# Antibody Fv variants against a fructose-specific PTS IIB subunit

The target was the fructose-specific IIB subunit of a Bacillota phosphotransferase system (PTS): MIAVCACPTGIAHTYMAQAALEKAALGRGHDIKIETQGAMGIENELSMQDVAEAQVIIFAVGVNVEGEERFHGKPSIMVEVGKAIENPAVVIEKAEKKGEEV

The starting binder was an antibody Fv: VH: QVQLQQSGPRLVRPSQTLSLTCAISGDSISSIGASWSWIRQSPSRGLEWLGRTLYYKRWINDYAVSVKSRITVNPDTSRNQFTLQLNSVTPEDTALYYCARLDFVPPGDDDDPKEYWGQGTLVTVSS VL: QSALTQPASVSGSPGQSITISCTGTSSDIGWGFYVNWYQQHPDKAPKVLLYEDSKRPSGVSSRFSGSKSGNTASLTISGLQAEDQADYHCSSLDSDVQLVFGGGTKLTVL

A model of the two together, with the target as the first chain:
Amino acid sequence: MIAVCACPTGIAHTYMAQAALEKAALGRGHDIKIETQGAMGIENELSMQDVAEAQVIIFAVGVNVEGEERFHGKPSIMVEVGKAIENPAVVIEKAEKKGEEV
Amino acid sequence: QVQLQQSGPRLVRPSQTLSLTCAISGDSISSIGASWSWIRQSPSRGLEWLGRTLYYKRWINDYAVSVKSRITVNPDTSRNQFTLQLNSVTPEDTALYYCARLDFVPPGDDDDPKEYWGQGTLVTVSS
Amino acid sequence: QSALTQPASVSGSPGQSITISCTGTSSDIGWGFYVNWYQQHPDKAPKVLLYEDSKRPSGVSSRFSGSKSGNTASLTISGLQAEDQADYHCSSLDSDVQLVFGGGTKLTVL
Repeated sequence: MIAVCACPTGIAHTYMAQAALEKAALGRGHDIKIETQGAMGIENELSMQDVAEAQVIIFAVGVNVEGEERFHGKPSIMVEVGKAIENPAVVIEKAEKKGEEV
Repeated sequence: QVQLQQSGPRLVRPSQTLSLTCAISGDSISSIGASWSWIRQSPSRGLEWLGRTLYYKRWINDYAVSVKSRITVNPDTSRNQFTLQLNSVTPEDTALYYCARLDFVPPGDDDDPKEYWGQGTLVTVSS
Repeated sequence: QSALTQPASVSGSPGQSITISCTGTSSDIGWGFYVNWYQQHPDKAPKVLLYEDSKRPSGVSSRFSGSKSGNTASLTISGLQAEDQADYHCSSLDSDVQLVFGGGTKLTVL
């Protein structure tokens, strides 16, 4: 499982979403790698190997994702950053269902 | 049991800096999922969230737009406390100031929300 | 000014039911963010009464219930008691992930 967090309003919300999703995914037994895109640029960048190995990608975003072409053809879900912070368990559950459709 | 104890001056002159301290006992300021906020209350504005500090890989601050140019919230891990500094105060900053733990990660199904408030400090801004 | 609108005051007699409204916008409550409710007695800090729209923490009576529709959340207190006399506040996140409060409602019992 992989994710990209991108927020136009500041770096704090990007990291809060990353933390929330990591905790929820680990609590459900998933390995997850999360790239952040914000004022600090791209951090924890997803490699093409990470994309190839992942069954699903989560976009927790308020803006367009830099380098979105890397993810074409990958099963995905999209949620707002604030919803990923507030209820990460539902986001992980939606991602699980989306990955099972493949 | 988590407890928040506030300290700081109750009277501040206009144009000066309002400084308050919140000491934490019963848990670490770096606790995963914890968020440490300052909130004030006045008759004209009610409860007003001012800002927060939290730890995730690094210390992160987030401030309300209304005070963003004047506020700083500083964590202090060695003393297990966090501070509010509000610069260039006016009489409109007169309020009852609270510190609070308001976690951003939701509780589990059997757990209560981890919300803890300090006792409050009434700060008057006056000549 | 509050981002969320509450009535300034409500009143009721012991045993009655009352409802306190909390109205936001499409950017906060209407976006689907959770509403929390706080009870505040005189000279005390606010205490969480309801969270996630309608969930009760341990020790909160089932007389307190919450609902949400569109841009408006509601706190209902049934079987009103004298000790319910307090200020009540609602809160939500907004689209900037900042915490916003209602203006507060003073509940008077009799």

Numbering is sequential along each chain. H: and L: mark the binder's heavy and light chains, and target residues have no prefix. All structures and binding effects were computed rather than measured, and should be read as predictions.

The site was largely helical. The heavy chain mainly covered the stretch from A12 to K23, while CDR-L1 lay against E80 to N87. CDR-H3 and CDR-L3 reached both regions.

## 1. H:F104E and L:F33I

H:F104 had packed against M16, A19 and I85, and L:F33 against G82, K83 and E86. With H:F104E and L:F33I, the binder was predicted to bind less avidly than the starting baseline. No reliable pose emerged, but a carboxylate plausibly suited the nonpolar patch around M16 poorly.

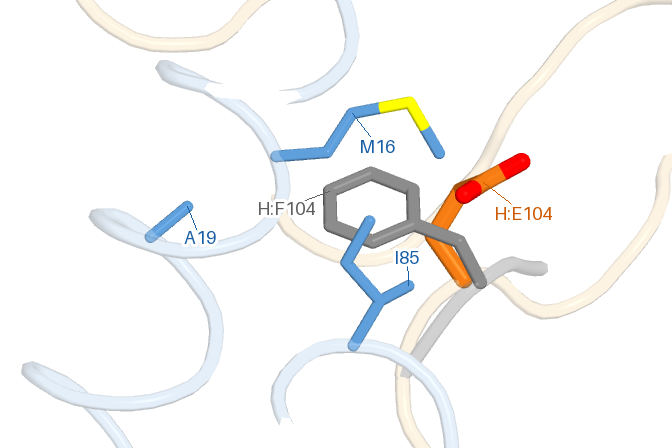
H:F104E overlaid on the baseline pose near M16, A19 and I85, with the old side chain gray, the new one orange and target residues blue. Each close-up shows one of several predicted models, with close polar atoms joined by dashes; the discussion ignores those that don't recur across predictions.

## 2. H:S30D and L:Y34P

H:S30 had no stable contact, whereas L:Y34 rested on E86, hydrogen-bonded to it through the backbone and also bonded to N87. The H:S30D, L:Y34P variant was predicted to engage the target less strongly than the baseline. Its placement was uncertain. Proline lacks an amide hydrogen and may have disturbed the backbone bond.

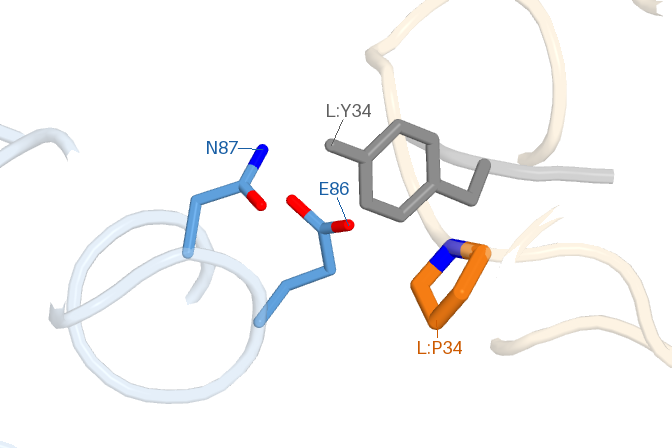
L:Y34P beside E86 and N87.

## 3. H:R52V and H:Y56R

H:R52V replaced a residue lying on M16, and H:Y56R removed a tyrosine that touched Y15, Q18 and A19 and hydrogen-bonded to E22. The computed outcome was a binder likely looser than the baseline. Without a dependable pose, lost packing along this helix was only a possible cause.

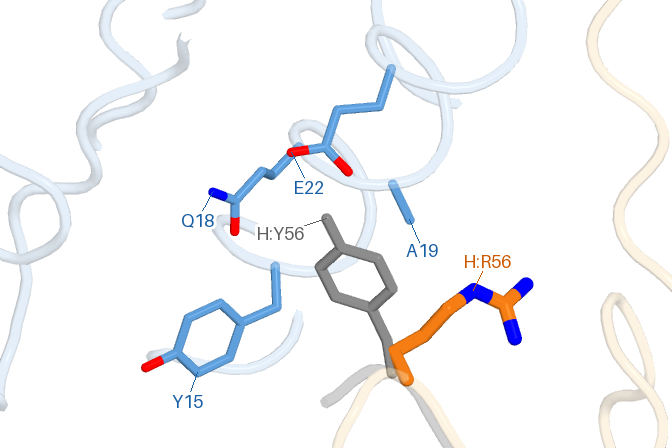
H:Y56R overlaid on the baseline pose near Y15, Q18, A19 and E22.

## 4. H:R52M, H:Y56M, H:R58W and L:W31Y

H:R52M and H:Y56M were combined with H:R58W and L:W31Y. H:R58 had packed and hydrogen-bonded with Y15 and formed a salt bridge with E43, while L:W31 touched E80. Swapped into the baseline, these mutations impaired predicted binding. The pose was unresolved, although methionine and tryptophan seemed poor substitutes as partners for acidic E22 and E43.

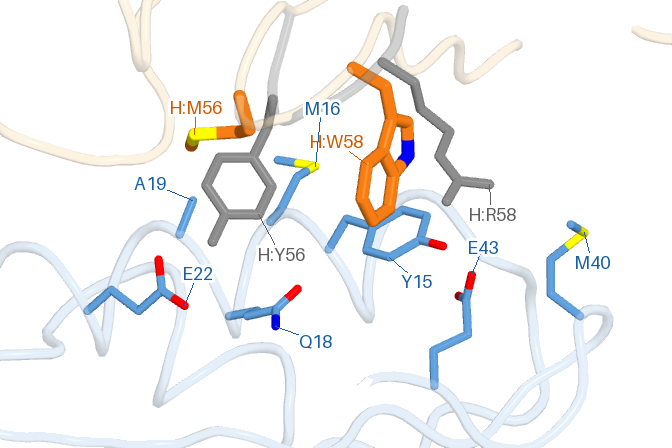
H:Y56M and H:R58W overlaid on the baseline pose near Y15, A19, E22 and E43.

## 5. H:Y56T and H:F104K

H:Y56T and H:F104K removed the aromatic rings that flanked A19. Introducing them sharply lowered predicted binding. No trustworthy pose was obtained. Threonine was perhaps too short to reach E22, and lysine would have brought charge to a hydrophobic surface.

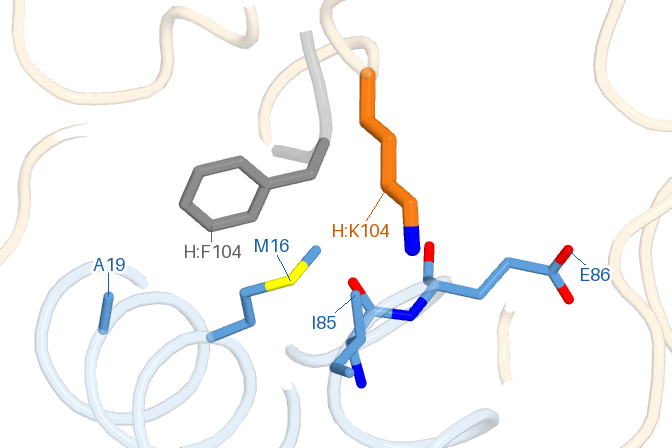
H:F104K overlaid on the baseline pose near M16, A19, I85 and E86.

## 6. H:L54N and H:P106M

H:L54 had contacted M16, and H:P106 had contacted P88. Compared with the baseline, the binder carrying H:L54N and H:P106M showed a large loss of predicted affinity. New contacts could not be assigned. A polar amide beside M16 or a more flexible CDR-H3 could have been responsible.

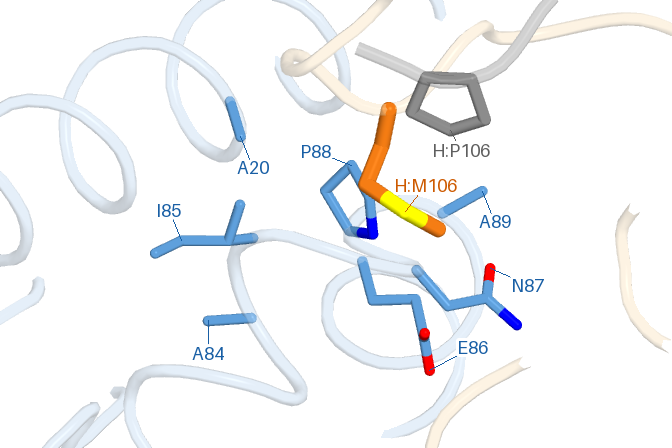
H:P106M overlaid on the baseline pose near A20, I85, E86 and P88.

## 7. L:F33K and L:Y34K

L:F33K and L:Y34K replaced the rings covering G82, K83 and E86. With these lysines, the binder was expected to bind less avidly. Its pose remained unclear, but reduced packing and added positive charge near K83 may have outweighed any attraction to E86.

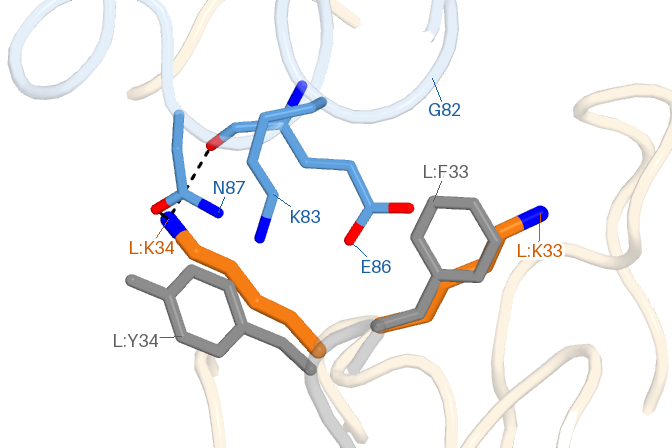
L:F33K and L:Y34K beside G82, K83, E86 and N87.

## 8. H:Y56D, H:R58T, H:I60V and L:F33G

H:Y56D, H:R58T and H:I60V shortened side chains surrounding Y15, and L:F33G removed the ring over G82. This variant engaged the target less strongly than the baseline in the prediction, and had no well-defined pose. Lost packing, loss of the E43 salt bridge and an acid near E22 were all plausible costs.

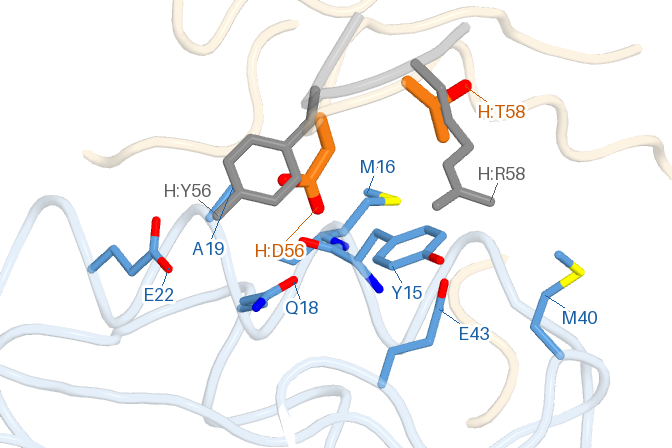
H:Y56D and H:R58T overlaid on the baseline pose near Y15, A19, E22 and E43.

## 9. H:N61P and L:D96E

H:N61P altered a residue that grazed A12, and L:D96E lengthened one that touched T9 and made a backbone hydrogen bond to H13. The predicted result was a binder roughly on par with the baseline, and neither mutation was kept.

L:E96 preserved the bond but left T9. H:D62 also lost H13, and L:F33 no longer packed against K83, suggesting some tolerance at these contacts.

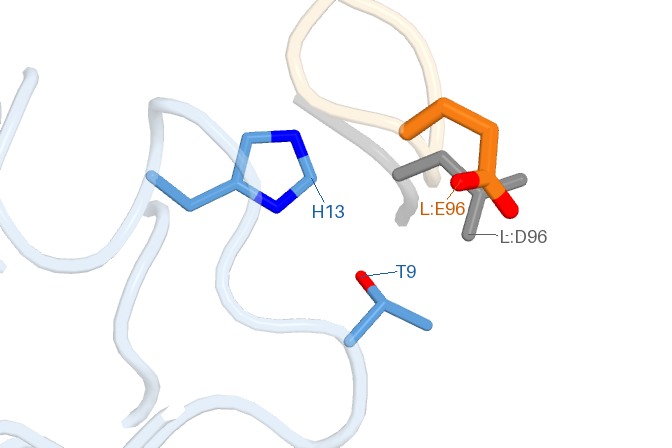
L:D96E beside T9 and H13.

## 10. L:W31G and L:F33Y

L:W31 had leaned on E80, and L:F33 on G82, K83 and E86. Placed in the baseline, L:W31G and L:F33Y boosted predicted binding, and both were carried forward.

L:G31 only brushed K83, while L:Y33 stayed against G82 and K83 and hydrogen-bonded to E80. A hydroxyl probably suited that carboxylate better than the tryptophan ring had, although the mutations were not tested separately.

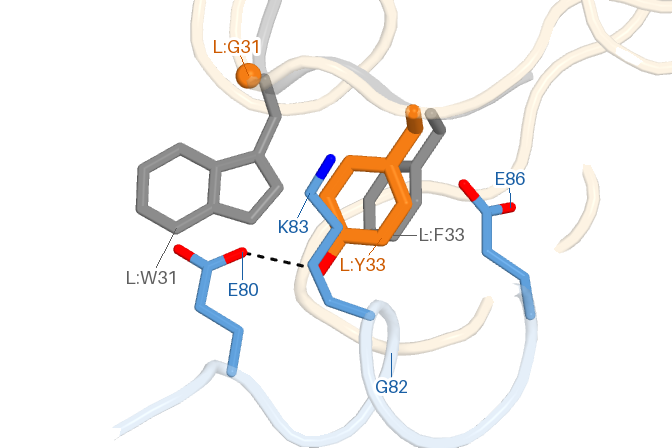
L:F33Y and L:W31G beside E80, G82, K83 and E86.

## 11. L:Y33F and L:V97I

L:Y33F removed the hydroxyl bonded to E80, and L:V97I enlarged a side chain lying against H13 and I85. Introducing the pair lowered predicted binding. L:F33 still covered G82 and K83, and L:I97 additionally reached V81 and G82. The missing hydrogen bond, crowding by isoleucine, or both may have explained the decline.

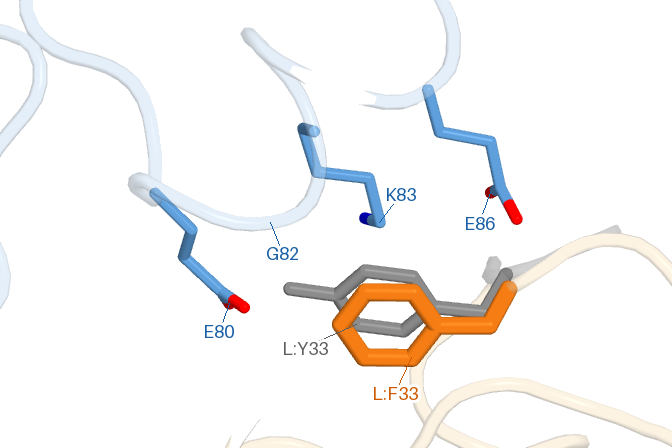
L:Y33F beside E80, G82, K83 and E86.

## 12. H:R52Y and H:N61Y

H:R52 had rested on M16, with H:N61 at the fringe of A12. Relative to the baseline, the binder carrying H:R52Y and H:N61Y showed a loss of computed affinity. The tyrosines kept the same partners, and H:Y56 lost Q18. These small contact changes did not clearly explain the result.

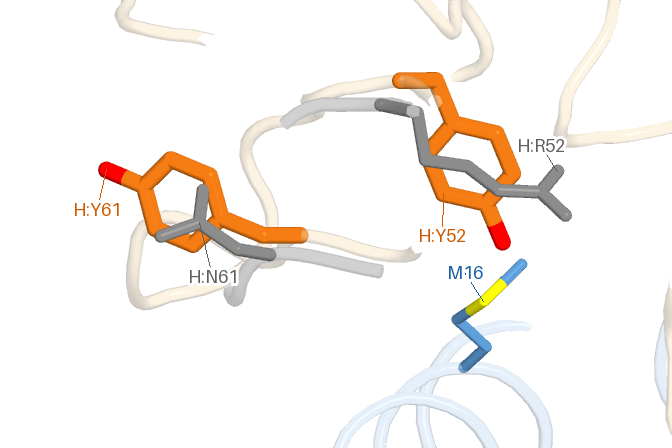
H:R52Y and H:N61Y shown with M16.

## 13. H:Y56R, H:K57E, H:N61P and H:V105T

H:Y56 and H:K57 had held E22 by a hydrogen bond and a salt bridge, H:N61 skimmed A12, and H:V105 contacted K23. With H:Y56R, H:K57E, H:N61P and H:V105T, the binder was predicted to bind far less avidly. It could not be placed reliably. Charge reversal opposite E22 was a likely contributor.

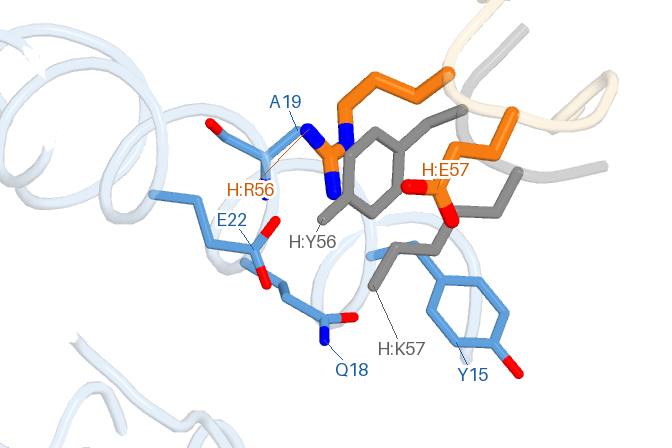
H:Y56R and H:K57E overlaid on the baseline pose near Y15, Q18, A19 and E22.

## 14. H:F104Q, H:V105F, H:P106N and L:G32E

H:F104Q, H:V105F and H:P106N changed the CDR-H3 residues facing the M16 patch, K23 and P88, respectively. L:G32E replaced a glycine in marginal contact with K83 and E86. The variant was predicted to engage the target more strongly than the baseline, and succeeded it.

H:F105 spread across A20, K23 and P88, H:N106 formed a backbone-to-backbone hydrogen bond with E86, and the L:E32 backbone bonded to K83. H:Q104 scarcely reached I85. Nearby packing shifted, with H:I32 gaining K23, H:L54 losing M16, and H:Y56 trading Y15 and Q18 for E22. The gains at H:F105 and H:N106 may have outweighed removal of the H:F104 ring.

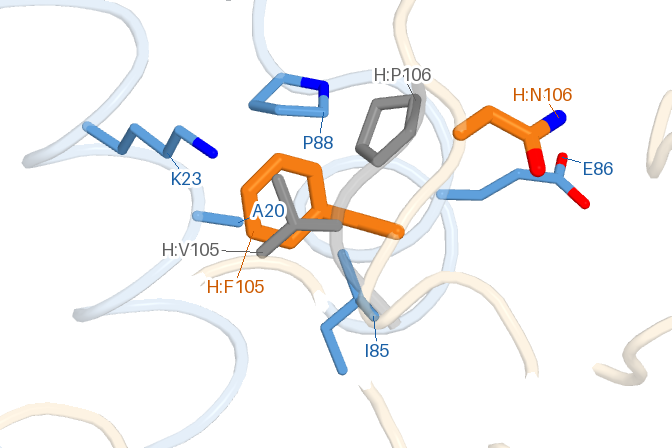
H:V105F and H:P106N beside A20, K23, I85, E86 and P88.

## 15. H:Q104F and L:E32G

H:Q104F and L:E32G restored starting residues where glutamine had grazed I85 and the glutamate backbone had bonded to K83. The modelled outcome was a binder likely tighter still, which became the baseline.

H:F104 covered M16 and A19, and L:G32 kept the K83 bond. H:N106 and L:Y33 now bonded through their side chains to the backbones of E86 and K83, respectively, while H:F105 left P88. Renewed hydrophobic burial was a reasonable explanation, though removing the glutamate could also have helped.

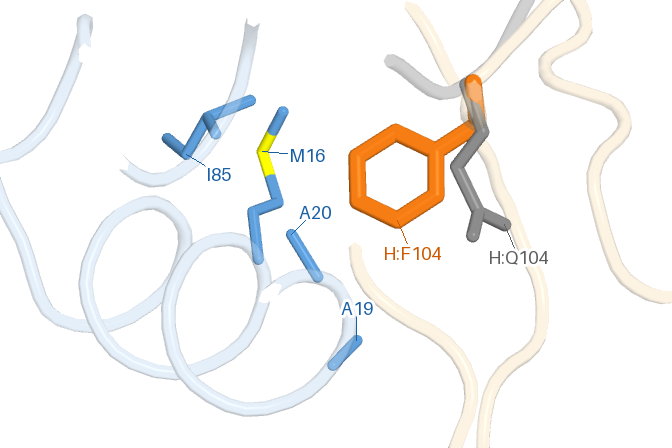
H:Q104F beside M16, A19, A20 and I85.

## 16. L:G32L and L:Y34W

L:G32 had hydrogen-bonded to K83, and L:Y34 to E86 and N87. Swapped into the baseline, L:G32L and L:Y34W severely impaired predicted binding. L:L32 lost the K83 bond, and L:W34 retained E86 but touched N87 without bonding. H:N106 also lost its E86 bond, and H:I60 and H:D62 left M16, suggesting that the added bulk displaced the wider interface.

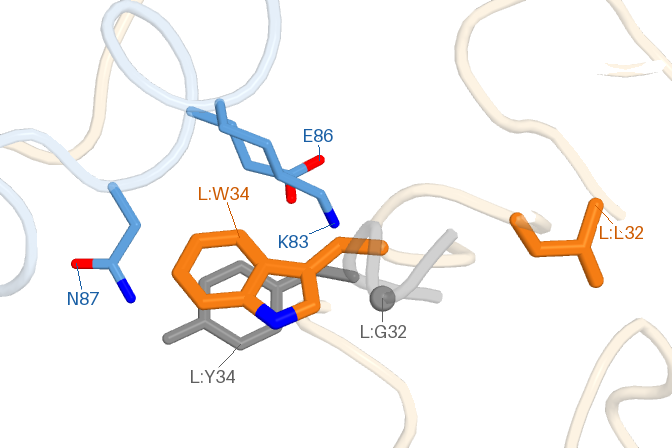
L:Y34W and L:G32L beside K83, E86 and N87.

## 17. L:G31D and L:Y34R

L:G31D replaced a glycine at the edge of K83, and L:Y34R replaced the tyrosine engaging E86 and N87. Introducing them left predicted binding about the same, and the baseline was retained.

L:R34 kept the backbone bond to E86 and added a salt bridge, but no longer bonded to N87. The L:D31 backbone bonded to K83, although its carboxylate lay near E80. That repulsion, with loss of the H:R58 bond to Y15 and the L:D96 contact with T9, may have cancelled the gains.

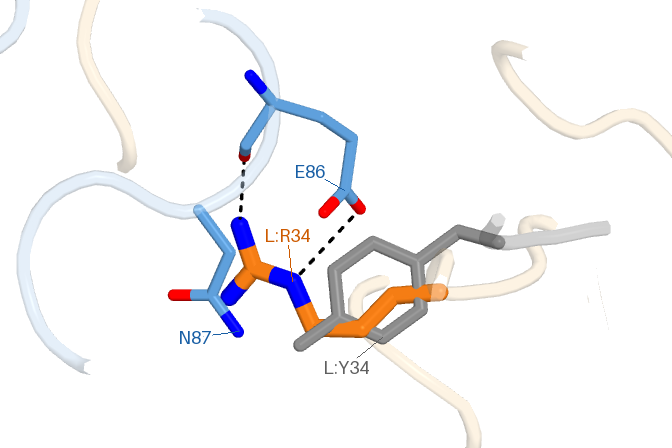
L:Y34R beside E86 and N87.

## 18. H:N61W and L:V97H

H:N61 had made little contact with A12, whereas L:V97 sat against H13 and I85. Compared with the baseline, the binder carrying H:N61W and L:V97H showed a large loss of predicted affinity. No credible pose resulted. Histidine may have been too large or polar for the valine's space, and the tryptophan may also have interfered.

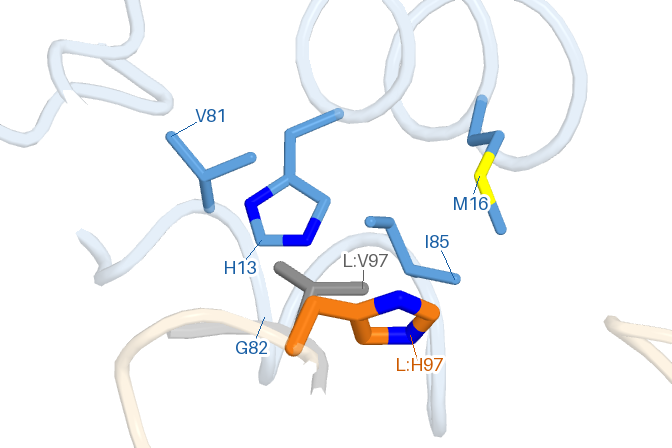
L:V97H beside H13, M16, V81, G82 and I85.

## Final design and target preferences

Design 15 ranked highest overall: VH: QVQLQQSGPRLVRPSQTLSLTCAISGDSISSIGASWSWIRQSPSRGLEWLGRTLYYKRWINDYAVSVKSRITVNPDTSRNQFTLQLNSVTPEDTALYYCARLDFFNPGDDDDPKEYWGQGTLVTVSS VL: QSALTQPASVSGSPGQSITISCTGTSSDIGGGYYVNWYQQHPDKAPKVLLYEDSKRPSGVSSRFSGSKSGNTASLTISGLQAEDQADYHCSSLDSDVQLVFGGGTKLTVL

It carried H:V105F, H:P106N, L:W31G and L:F33Y. Its predicted binding was far better than that of the start, and its interface was modelled with moderate confidence.

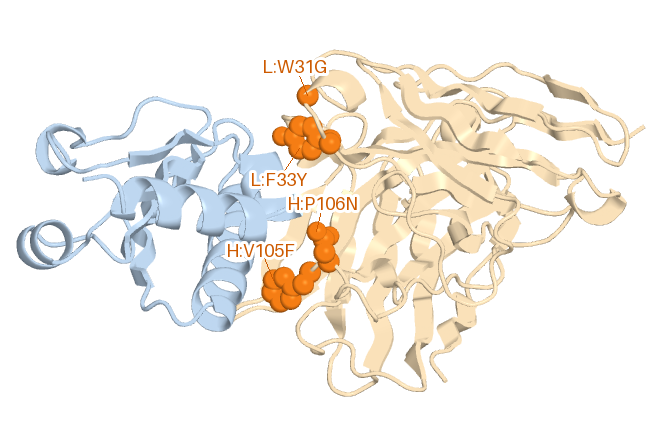
The final complex, with the target pale blue, the binder pale orange and side chains that differ from the start as orange spheres.

Because mutations were always combined, preferences at single positions remained inferences. The predictions favored hydrophobic cover over M16 and A19, supplied by H:L54, H:I60 and H:F104, with H:R52 alongside and aromatic H:F105 extending to K23. At the acidic rim, they favored tyrosine H:Y56 and basic H:K57 against E22, and basic H:R58 against E43.

From E80 to N87, the predictions favored hydrogen-bonding partners: L:Y33 for E80, the L:G32 backbone for K83, H:N106 for the E86 backbone, and L:Y34 for E86 and N87. Arginine could replace L:Y34 when paired with L:G31D. Compact, nonpolar L:V97 suited H13 and I85.

The predictions disfavored designs that put charge at H:F104, acids opposite E22, proline at L:Y34, or extra bulk at L:V97 or at L:G32 and L:Y34 together.